Fitting a nanobody to an acidic and apolar site on a Tistrella PqqD family protein

The site on this PqqD family protein from Tistrella posed a mixed chemical problem. Helical leucines and a strand edge lay close to a row of carboxylates, so a binder had to cover apolar surface without stranding charged or hydrogen-bonding groups away from water. All structures and changes in binding described here were computed, and none was checked by measurement.

The target sequence was MGKRVVIPDDVLCQIIGETVVIFDVRSGEYLALDGVGARFWQLCQEDGDLNKAVAVLLQEYEVGEETLRADIAELVDELAAARVLTVTEA

The starting nanobody was EVQLVESGGGLVQPGGSLRLSCAASGYSLSRYVVGWYRQAPGKGREFVAAIDSGGSTEYADSVKGRFTISRDNSKNTVYLQMNSLRAEDTAVYYCAARHPFMAIFQYWGQGTQVTVSS

Numbering runs sequentially along each chain, without an antibody scheme. In the starting model, the binder's CDR3 paired through its backbone with target Ala32 and Asp34 and laid Phe101 against the helices, while CDR1 faced the target's Asp71, Glu74 and Glu78. Each mutant was built on the best design so far, called the template, and compared with it.

The predictions placed the CDR3 mutant M102A/A103T far below the template. Met102 had rested on the target's Leu33, Leu75 and Glu78, and Ala103 had paired with the backbone of target Ala32. The mutant had no reliable pose, so lost apolar bulk and added polarity both remained possible causes.

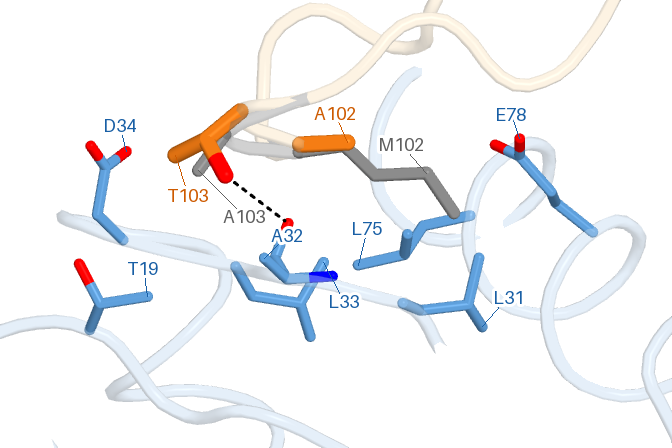
M102A and A103T near target Ala32, Leu33, Leu75 and Glu78, with old side chains gray, new ones orange and target residues blue. These views use one predicted model apiece and draw its polar contacts as dashes; the description keeps to bonds found in a majority of the models.

After A103V and I104E, predicted affinity was higher, and this mutant became the template. Val103 kept the backbone bond to target Ala32 and extended its packing to Leu33. Glu104 gave up the isoleucine's contacts with target Leu31 and Ala32 and only grazed Tyr30. Better coverage of the strand by valine was a plausible explanation, although the substitutions were not separated.

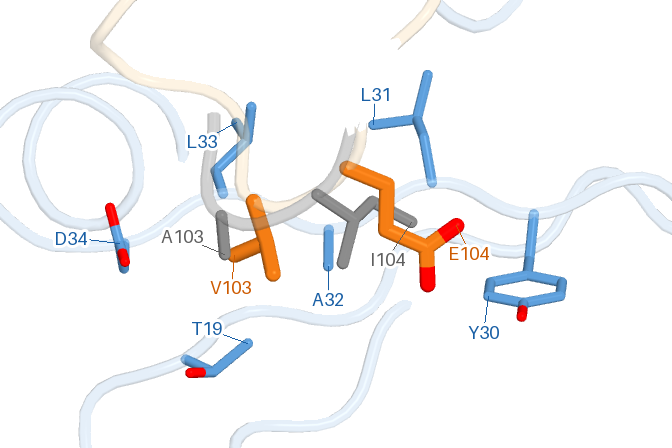
A103V and I104E beside target Tyr30, Leu31, Ala32 and Leu33.

With M102L and V103I, modelled binding deteriorated. Leu102 still met the target's Leu33 and Leu75 but no longer reached Glu78. Ile103 added a contact with target Thr19, and the binder's Glu104 gained a hydrogen bond to Tyr30. These gains evidently fell short, perhaps because a branched leucine fitted less well than the longer, flexible methionine.

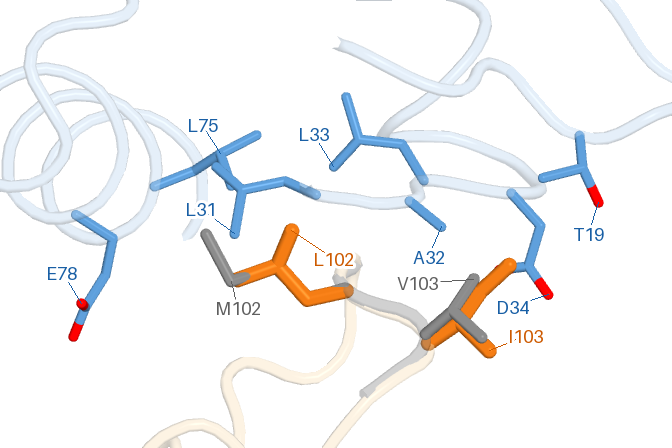
M102L and V103I near target Thr19, Leu33, Leu75 and Glu78.

Expected affinity for H99M/V103T was severely compromised, and no dependable pose emerged. In CDR3, His99 had lain along the target helix, hydrogen-bonding to the backbone of Asp71 and Leu75, which a methionine side chain could hardly reproduce. Threonine also put a hydroxyl where valine had packed a methyl group, so either change could have contributed.

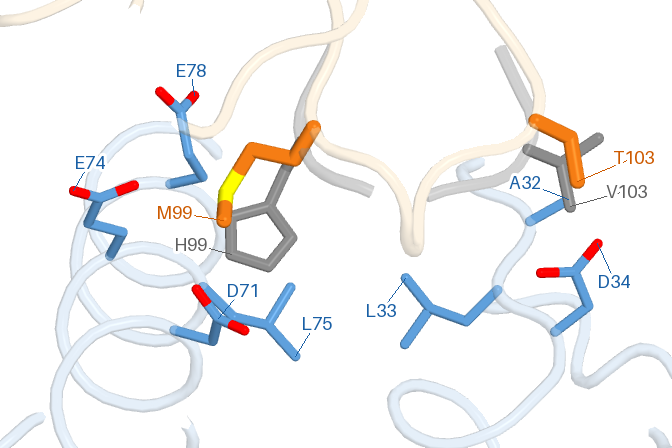
H99M and V103T with target Ala32, Leu33, Asp71 and Leu75.

R31W with F101S ranked far below the template in predicted binding, again without a trustworthy pose. The pair removed both the salt bridge from CDR1 Arg31 to target Asp71 and the ring that had covered target Val36, Gly37, Ile72 and Leu75. Serine was presumably too small and polar for that pocket, though the tryptophan could also have been costly.

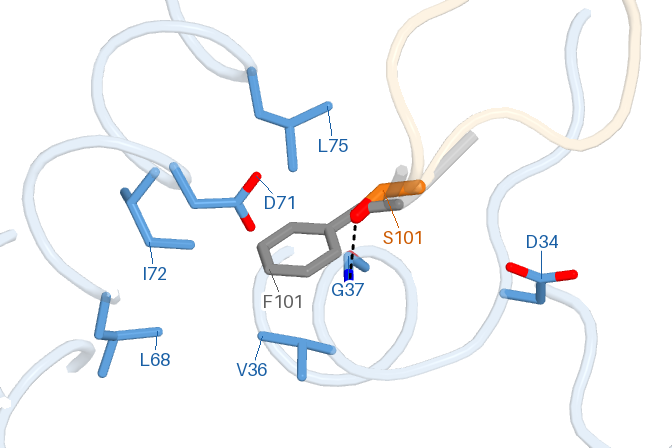
F101S among target Val36, Gly37, Ile72 and Leu75.

After V33I in CDR1 and S53G in CDR2, computed affinity rose, and both were carried forward. Neither position touched the target steadily before or after. Elsewhere, binder Tyr27 gained a hydrogen bond to Asp77, Tyr32 packed against Glu74, and Met102 reached the target's Leu31. An indirect adjustment of the loops was possible, but local contacts did not explain the gain.

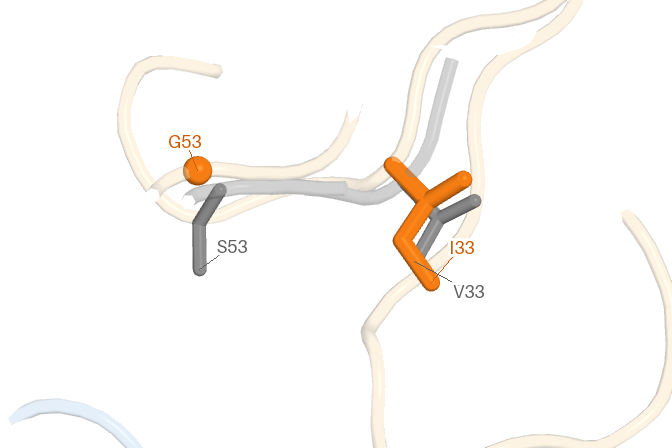
V33I and S53G, with no target residue close enough to be drawn.

For G53S with V103S, predicted binding deteriorated sharply. The restored Ser53 remained out of contact. Ser103 kept the backbone pairing and added a hydrogen bond to the backbone of target Ala32, but lost valine's packing against Leu33 and Asp34. Binder Tyr27 and His99 also each lost a hydrogen bond. As with the threonine mutants, this suggested that position 103 preferred apolar contact, though the reversion at 53 complicated the reading.

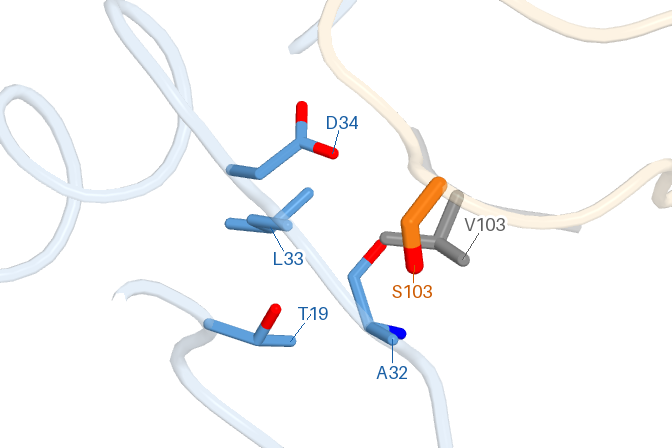
V103S beside target Ala32, Leu33 and Asp34.

Modelled affinity for R31V/F101M was reduced. Val31 still touched the target's Ala70 and Glu74 but could not form the salt bridge to Asp71. Met101 preserved the backbone bond to target Asp34 and most of the pocket contacts, losing the one with Asp71. Both substitutions thus withdrew from the same aspartate, and their costs could not be separated.

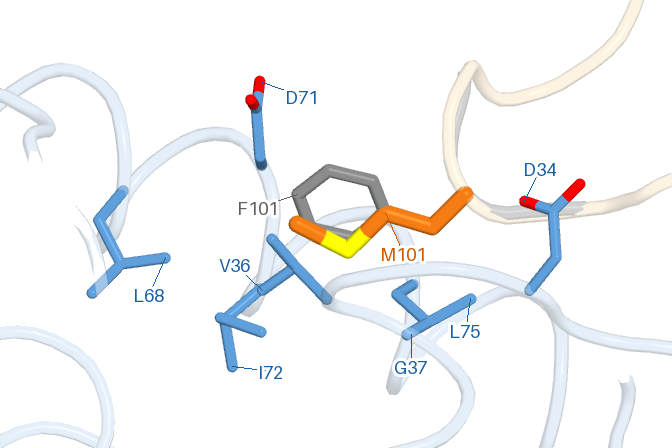
F101M near target Asp34, Val36, Asp71 and Leu75.

The single CDR1 substitution Y32F came out below the template in the predictions. Without its hydroxyl, the ring still lay against target Glu78 but lost the hydrogen bond to it, along with the contact with Glu74. Binder Tyr27 also let go of Asp77. A purely apolar ring seemed a poor neighbor for these carboxylates.

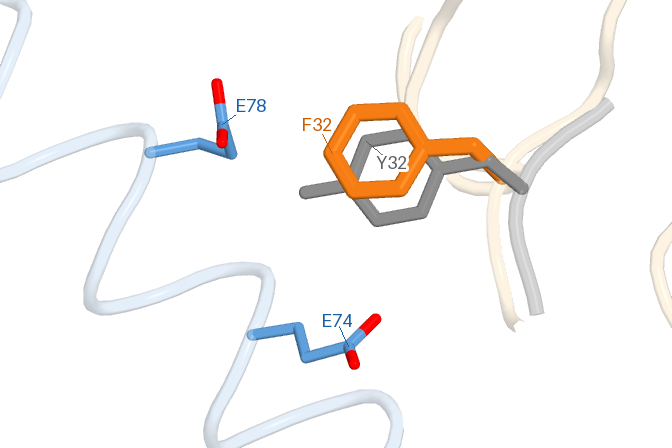
Y32F beside target Glu74 and Glu78.

After Y32K, predicted affinity was higher, and this mutant became the template. Lysine traded the tyrosine's packing and hydrogen bond for a salt bridge to target Glu74. Binder Tyr27 switched from Asp77 to Glu78, taking over the vacated partner, and Phe101 regained a contact with target Leu68. Since only one residue changed, the gain belonged to this substitution, probably through charge complementarity and the accompanying rearrangement.

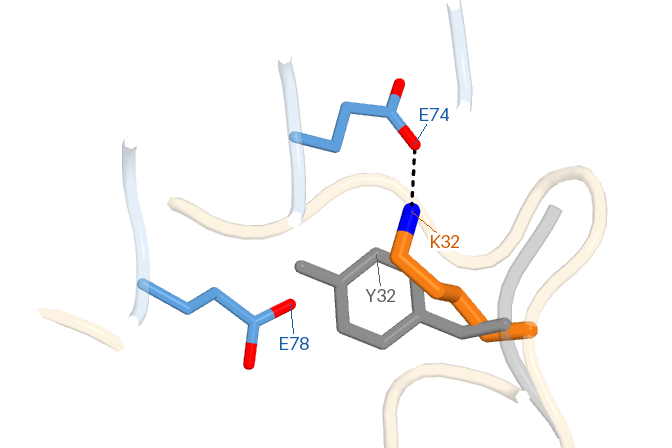
Y32K beside target Glu74 and Glu78.

With Y27N and Y107H, computed binding weakened. In CDR1, Asn27 lost the tyrosine's packing and hydrogen bond at target Glu78, presumably for lack of reach. In CDR3, His107 made both kinds of contact with that glutamate, which Tyr107 had only brushed. Binder Lys32 also bridged to Glu78, while Arg31 lost its salt bridge to Glu74. Supplying Glu78 with other partners was apparently not enough.

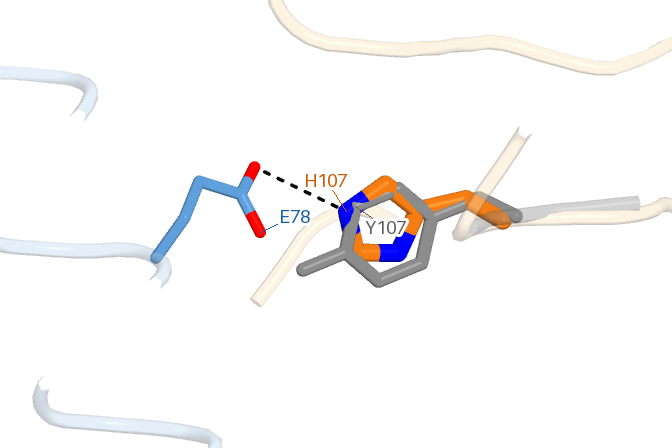
Y107H next to target Glu78.

Expected affinity for H99T/Y107R was badly compromised. Thr99 touched the target's Glu74, Leu75 and Glu78 but lost the histidine's packing and backbone hydrogen bond at Asp71. Arg107 made no salt bridge and only skimmed Glu78. Binder Tyr27 also left Glu78, and Arg31 lost its bridge to Glu74, suggesting that the disturbance had spread into CDR1.

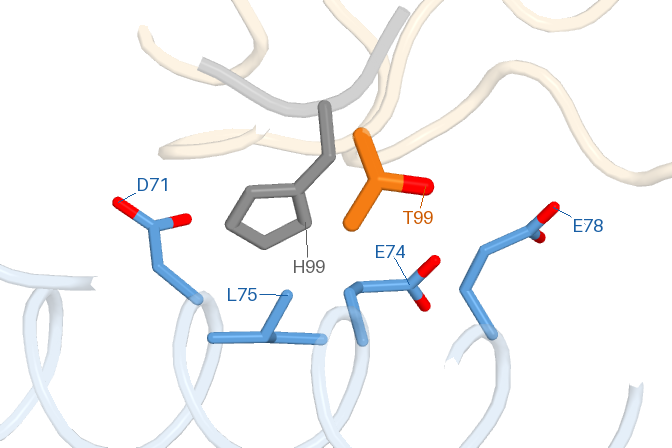
H99T against target Asp71, Glu74, Leu75 and Glu78.

The predictions put Y27S/Y107A below the template. Neither small side chain held a steady contact with the target. As in the Asn27 mutant, binder Lys32 picked up Glu78 and Arg31 lost its bridge to Glu74. The same pattern with different residues at 107 pointed toward the loss of Tyr27 as the shared cause, without proving it.

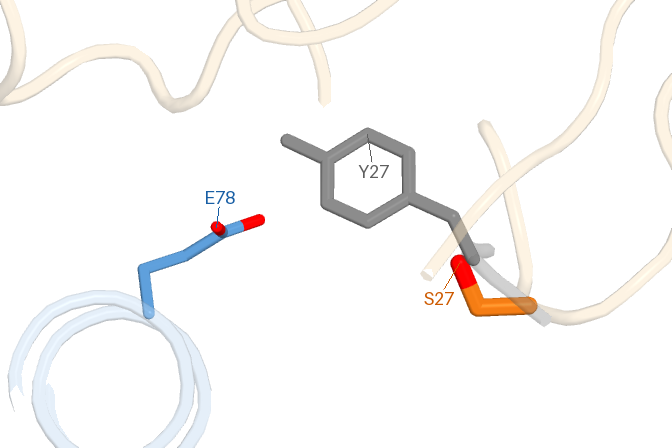
Y27S near target Glu78.

After K32H and Y107K, modelled affinity was much lower. His32 packed against target Glu74 and hydrogen-bonded to Glu78, but the lysine's salt bridge was gone, as were Tyr27's hold on Glu78 and Arg31's bridge to Glu74. Lys107 found no steady partner. Positive charge seemed useful only where it could engage a carboxylate, and a mostly neutral histidine probably could not stand in for lysine.

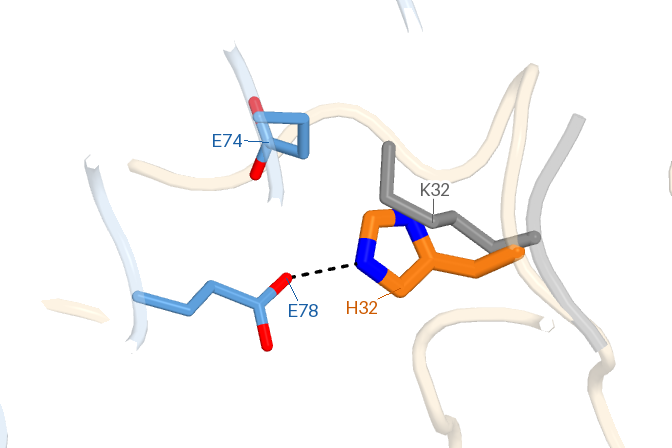
K32H beside target Glu74 and Glu78.

For F101I alone, predicted binding deteriorated steeply, and the complex could not be placed with confidence. Phe101 had spanned the target's Val36, Gly37, Leu68, Asp71, Ile72 and Leu75 while its backbone bonded to Asp34. Hydrophobicity alone was therefore insufficient, and the shorter, beta-branched isoleucine probably could not match the reach and flat shape of the ring.

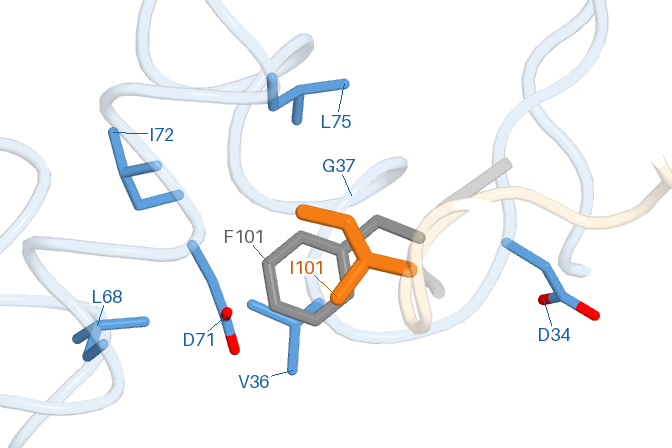
F101I among target Val36, Leu68, Ile72 and Leu75.

Computed affinity for F101L/Y107F was diminished. Leu101 kept the target's Val36, Gly37 and Leu75, but lost Leu68, Asp71, Ile72 and the backbone bond to Asp34. Phe107 made the same glancing contact with Glu78 as the tyrosine had, so incomplete filling of the pocket was the likelier cause.

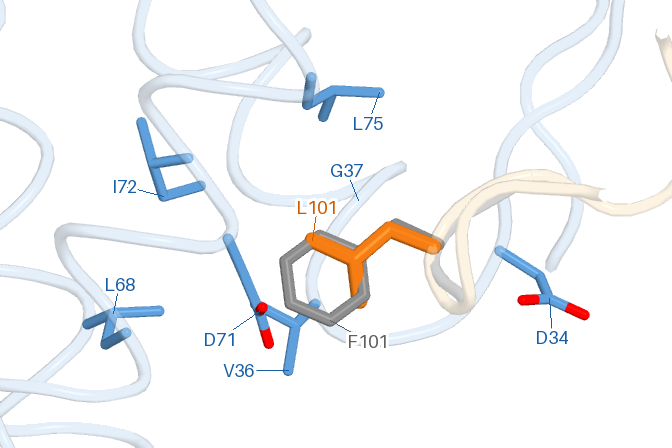
F101L near target Asp34, Val36, Ile72 and Leu75.

H99Y with Q106W fell far below the template in the predictions and gave no credible pose. His99 had fitted against the target's Asp71, Glu74 and Leu75, whereas Gln106, also in CDR3, had made no steady contact. Tyrosine may have been unable to reproduce the histidine's hydrogen-bond geometry, but the added tryptophan prevented a firm assignment.

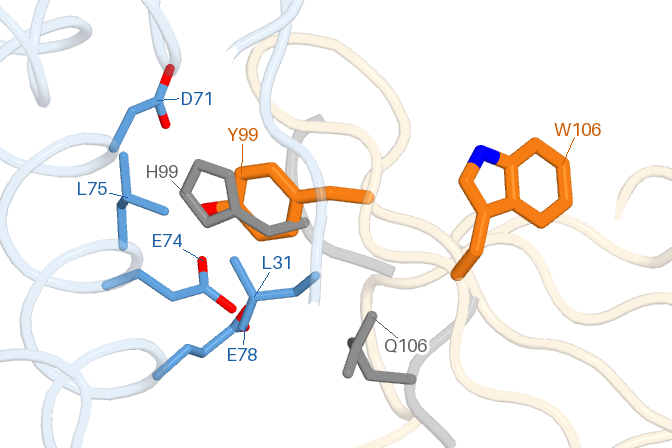
H99Y and Q106W with target Leu31, Asp71, Glu74 and Leu75.

After Y27R and R31K, predicted affinity was far lower. Arg27 formed salt bridges to target Glu74 and Glu78, but Lys31 only grazed Ala70 and Asp71, where arginine had bridged both Asp71 and Glu74. Binder Phe101 also lost Leu68. The placement of charge seemed to matter more than its total, with the broad guanidinium group perhaps better suited to spanning two carboxylates.

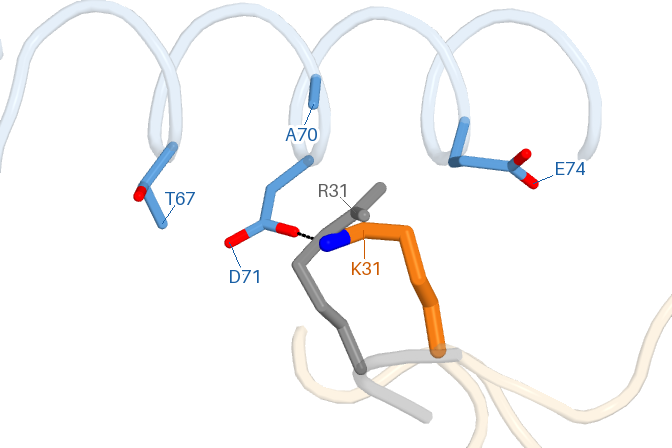
R31K near target Ala70, Asp71 and Glu74.

The best design overall was the template established by Y32K, which also carried V33I, S53G, A103V and I104E. It was predicted to bind far better than the starting nanobody, with a confidently modelled interface.

Its sequence was EVQLVESGGGLVQPGGSLRLSCAASGYSLSRKIVGWYRQAPGKGREFVAAIDGGGSTEYADSVKGRFTISRDNSKNTVYLQMNSLRAEDTAVYYCAARHPFMVEFQYWGQGTQVTVSS

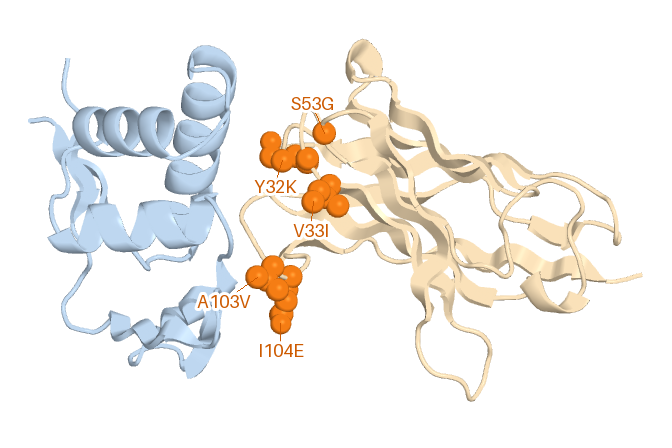
The whole final complex, with the target pale blue, the binder pale orange and side chains that differ from the start as orange spheres.

Taken together, the predictions favored a CDR3 that paired with the backbone of target Ala32 and Asp34, with phenylalanine at 101 filling the apolar pocket. Around it they favored histidine at 99 against the helix, methionine at 102 over target Leu75, and a compact apolar valine at 103. In CDR1, they favored Arg31 bridging the target's Asp71 and Glu74, Lys32 meeting Glu74, and Tyr27 hydrogen-bonding to Glu78. They disfavored smaller or aliphatic residues at 101, a bare phenyl ring at 32, hydroxyl groups at 103, short side chains at 27, and added positive charge without a well-placed partner. The preferences at 32 and 101 rested on single substitutions, while the rest were inferred from paired changes and were less certain.